The starting design was a 66-residue minibinder of helices and strands, set against a TIGR00725 family protein.

Target sequence: MDRPYVAVIGAGQATPEQERVAERVGALLAEAGAVLVSGGRGGVMLASCRGAYERGGTTVGLLPGADRAEGNPFLTVALPTGMGELRNGLVARTADGLIAVGGGWGTLSEIGFAMRLGRPLAAVGSWTVSGPEAGLSYPTVETAEAAVSLVLRQLS

Starting binder: NNDDEDDADELASLLYKKIEVTKVKDGYELEMNLGGTGMIVPVDKEELEEAIEYFTSYGYTFHYIQ

All structures and binding outcomes here were predicted computationally, and none was measured.

Binder residues L30, V41, V43, A51, Y54 and F55 gathered around target W105. The binder's third strand ran along a target loop, where binder I40 made a backbone hydrogen bond with target S130. On the binder's first helix, D7 formed a salt bridge with target R93. Each variant was compared with the parent sequence, meaning the best design up to that point.

With M39→I, the binder was predicted to bind worse. The methionine, on the third strand, had rested against target L108 and V129, whereas the variant could not be placed reliably. A shorter, β-branched side chain may have lacked the reach to fill that hydrophobic patch.

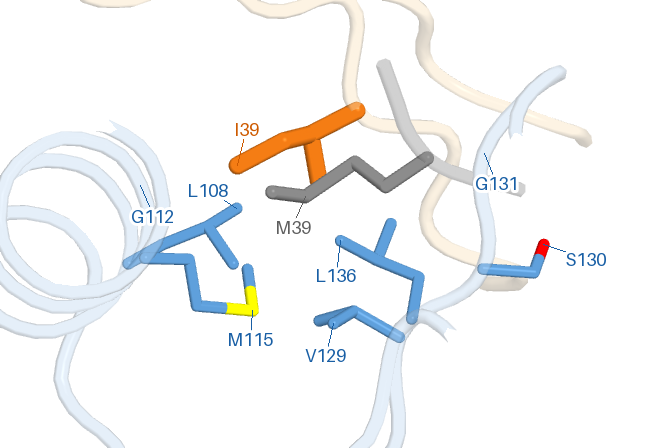
Binder M39→I is shown near target L108 and V129, with the old side chain gray, the new one orange and target residues blue. Here and below, any dashes link polar atoms that lie close in one sampled model; the text follows the consensus of the predictions, so the two can differ.

A51→M was flagged for a possible large loss of predicted affinity. The alanine, on the second helix, had lain against target W105. No dependable binding position emerged for the variant, but methionine plausibly crowded the space that the indole ring needed.

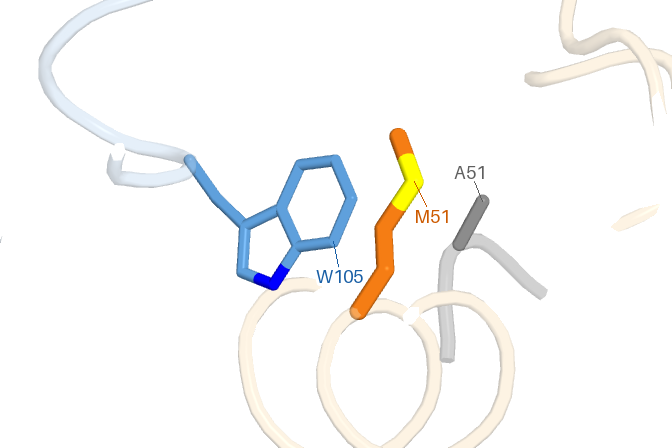
Binder A51→M is shown beside target W105.

Modeling suggested that M32→N and Y58→K together greatly loosened binding. Binder M32 had only grazed target W105 and L108, while binder Y58 had leaned on target E85. The variant's placement was uncertain, and the cost could have come from putting a polar group on the second strand, removing an aromatic ring from the second helix, or both.

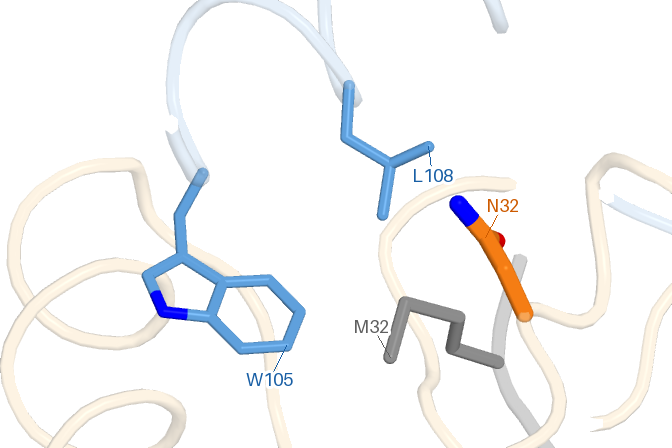
Binder M32→N is shown near target W105 and L108, with the variant laid onto the parent's pose.

The predicted binding outcome for L34→N was a loss. This second-strand leucine had contacted target L108 and S109. The variant gave no trustworthy complex to inspect, but asparagine, though similar in size, was probably too polar a partner for the target's leucine.

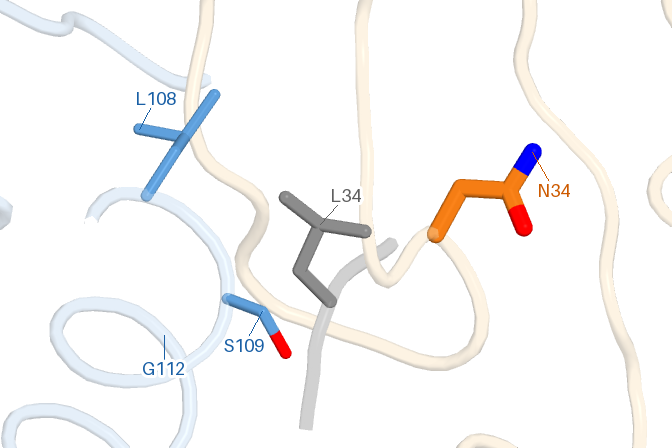
Binder L34→N is shown near target L108, S109 and G112, with the variant superimposed on the parent's pose.

Swapped into the parent sequence, F55→L severely impaired modeled binding. The phenylalanine, on the second helix, had pressed against target W105, and without it the binder's position became uncertain. Leucine kept the hydrophobic character, so the ring's size and flat face likely mattered.

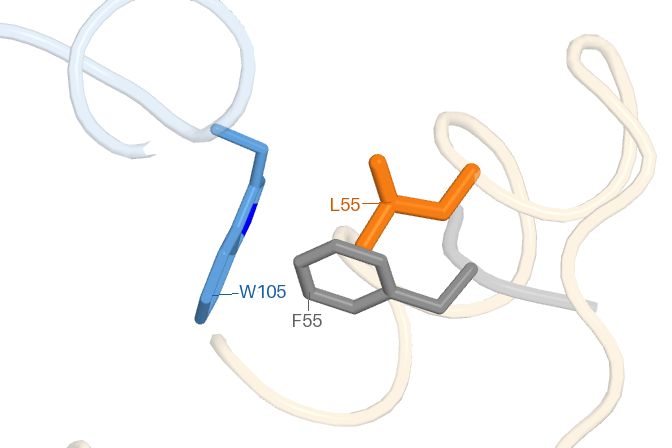
Binder F55→L is shown next to target W105.

When F55→Y was made, the binder was expected to bind worse. Again, no reliable arrangement replaced the contact with target W105. The penalty was smaller than with leucine, suggesting that the ring helped but that an added hydroxyl fitted poorly in these nonpolar surroundings. The starting design remained the parent sequence.

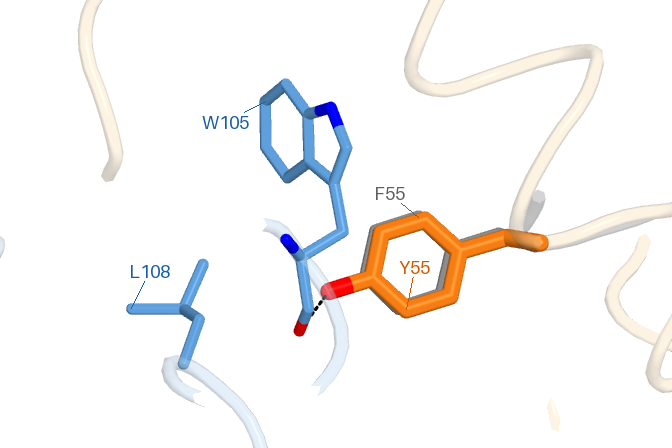
Binder F55→Y is shown with target W105 and L108.

E50→S was flagged for a possible gain in predicted affinity. On the second helix, glutamate had scarcely reached target W105, whereas serine hydrogen-bonded to it. Binder Y54 also gained contact with target G106, so the small polar side chain may have let the helix settle more snugly. The mutation was carried forward.

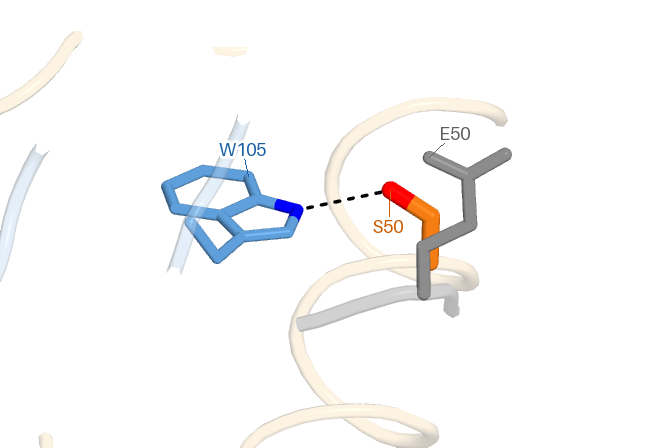
Binder E50→S is shown alongside target W105.

The modeled complex suggested that E10→I with G38→E tightened binding. On the first helix, glutamate had only brushed target R116, but isoleucine nestled against target F113, R116 and L117, a largely hydrophobic surface. On the third strand, the new glutamate lay against target P132, where glycine had offered little contact. The salt bridge from binder D7 to target R93 also reappeared. Neither mutation could be credited alone, and both were kept.

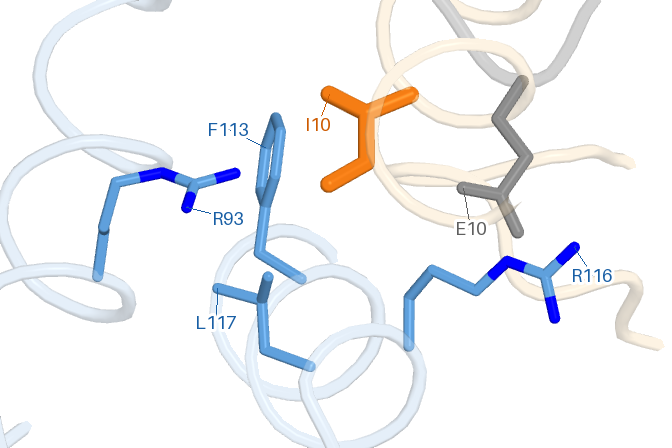
Binder E10→I is shown near target R93, F113, R116 and L117, with the old binder laid onto the new pose.

For D9→K, the computed binding outcome was a gain. This first-helix aspartate had formed a salt bridge with target R116. Lysine still touched that arginine but brought a like charge close to it, and binder D6 now packed against it too. These contacts did not readily explain the gain, although lysine may have eased repulsion within the binder's very acidic first helix. This variant became the parent sequence.

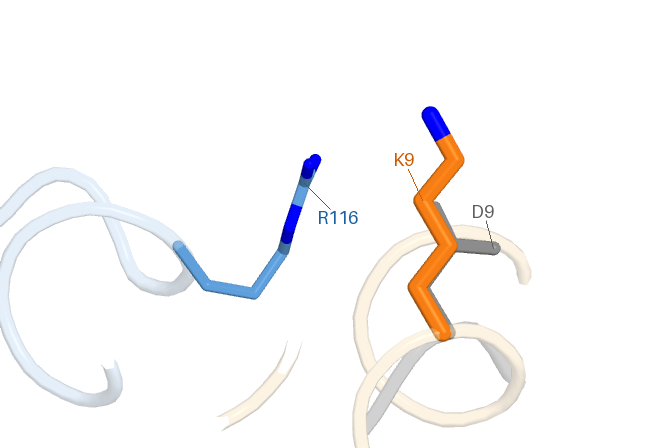
Binder D9→K is shown beside target R116.

Introduced into that parent, I10→Y sharply impaired predicted binding. Of the isoleucine's target partners, F113, R116 and L117, tyrosine retained only F113. Binder T37 gained contact with target L136, but binder D7 lost its salt bridge to target R93 and binder K9 parted from target R116. The larger ring probably pushed the helix away.

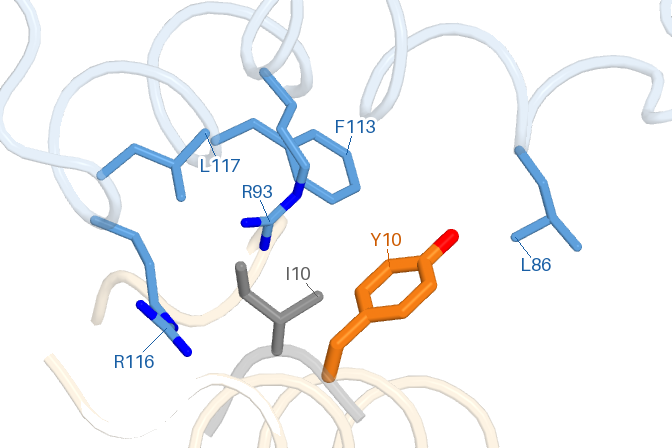
Binder I10→Y is shown among target L86, R93, F113, R116 and L117.

With K9→R, the binder was predicted to bind about equally well. Both side chains lay against target R116 with the same charge, consistent with either long, basic residue serving here. Contacts from binder L30 to target W105 and binder M39 to target I111 lapsed without evident cost. Lysine stayed.

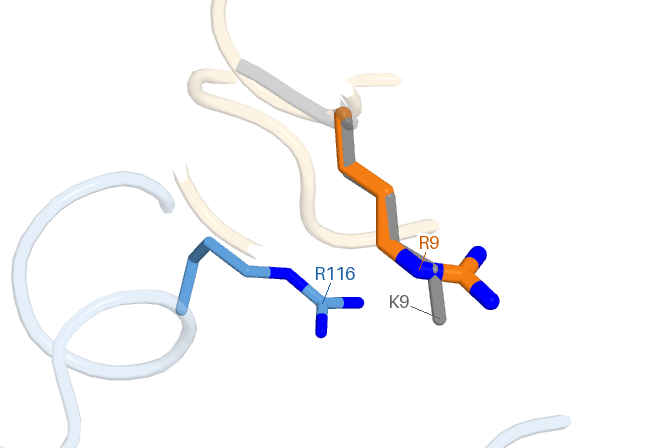
Binder K9→R is shown next to target R116.

D6→A was flagged for a possible gain in computed affinity. Alanine kept the first helix's contact with target R116 at this position but gave up the aspartate's salt bridge, and binder M39 lost contact with target I111. The contacts offered no clear reason for a gain, though alanine's preference for helices and the removal of more negative charge may have steadied the binder. The mutation was retained.

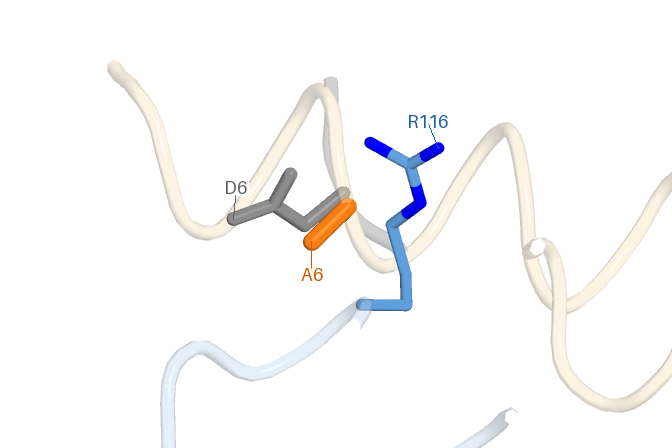
Binder D6→A is shown with target R116.

The modeled complex indicated that S50→W greatly loosened binding. Tryptophan touched target G104 and W105 but gave up the serine's hydrogen bond. Elsewhere, binder L14, M39 and Y58 lost contact with target E85, V129 and G84, respectively. Since serine also outperformed glutamate, this position seemed to suit a small hydrogen-bonding group.

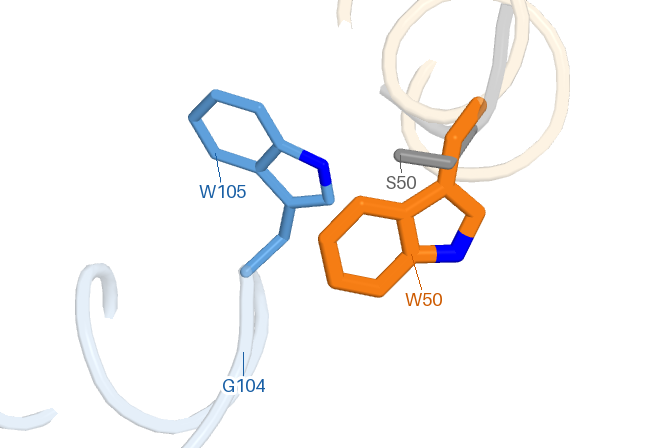
Binder S50→W is shown near target G104 and W105.

The predicted binding outcome for E47→K was a wash. This second-helix glutamate had hardly met target W105, while lysine lay against both target W105 and W127. Binder L14 meanwhile lost contact with target E85. The added contact brought no net benefit, and the parent sequence was unchanged.

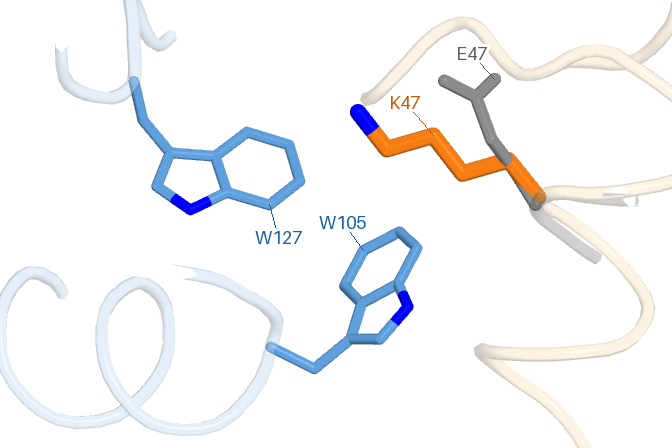
Binder E47→K is shown beside target W105 and W127.

Placed in the parent sequence, G36→H strongly impaired modeled binding. The backbone of this loop glycine had hydrogen-bonded to target R116. Histidine preserved that bond and added packing against target F113 and R116, but binder A6 and I10 lost contact with that arginine, and I10 also left target L117. The new side chain appeared to compete with the first helix for the same surface.

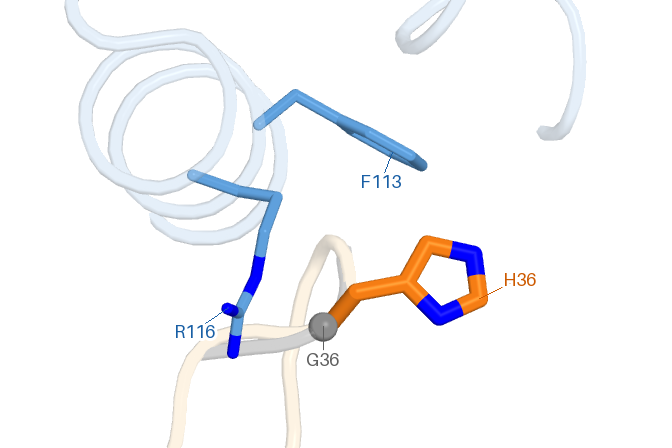
Binder G36→H is shown with target F113 and R116.

When G36→Q was made, the binder was expected to bind far worse. Glutamine also reached target F113 and R116, but the backbone hydrogen bond disappeared. Binder A6 lost contact with target R116, and the salt bridge from binder D7 to target R93 broke. Both substitutions suggested that this loop needed glycine's small size or backbone freedom, and neither was kept.

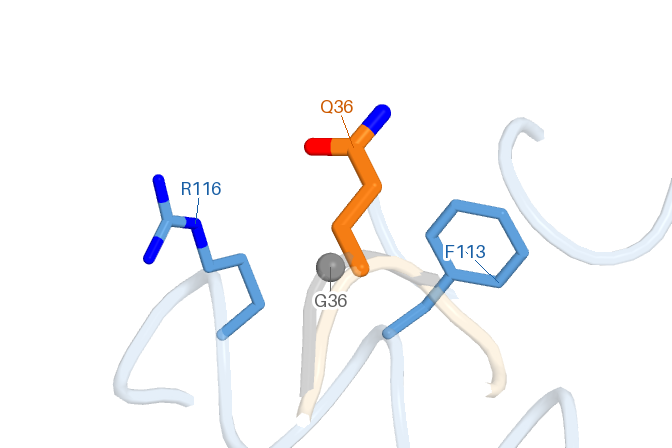
Binder G36→Q is shown near target F113 and R116.

The best design overall carried D6→A, D9→K, E10→I, G38→E and E50→S. It was predicted to bind far better than the start, with a confidently modeled interface.

Final binder: NNDDEADAKILASLLYKKIEVTKVKDGYELEMNLGGTEMIVPVDKEELESAIEYFTSYGYTFHYIQ

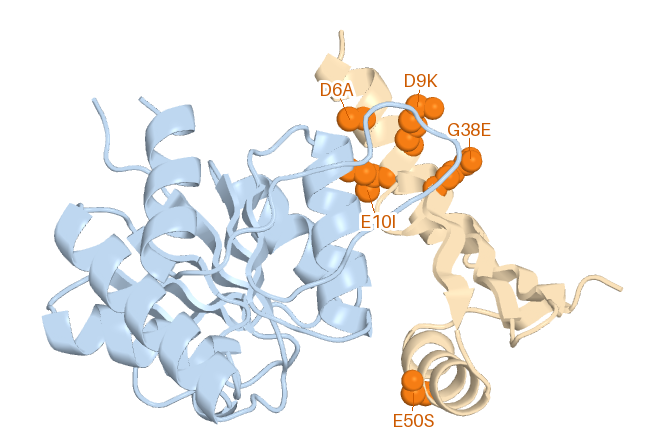
The final complex is shown with the target pale blue, the binder pale orange and the side chains that differ from the start as orange spheres.

Overall, the predictions favored a close-fitting pocket for target W105, with binder A51 kept small, F55 supplying a plain aromatic ring and S50 a short hydrogen-bonding group. Beside target L108, they favored hydrophobic binder L34 and unbranched M39, with the backbone of binder I40 paired to target S130. Around target F113, R116 and L117, they favored compact, hydrophobic binder I10, which arrived together with binder E38 against target P132. On the same binder helix, alanine at 6 and a basic residue at 9 were preferred to aspartates, despite the salt bridges given up. The changes they argued against were bulky side chains at binder positions 10, 36, 50 and 51, added polarity at 34 and 55, and new contacts made at the expense of the first helix's fit.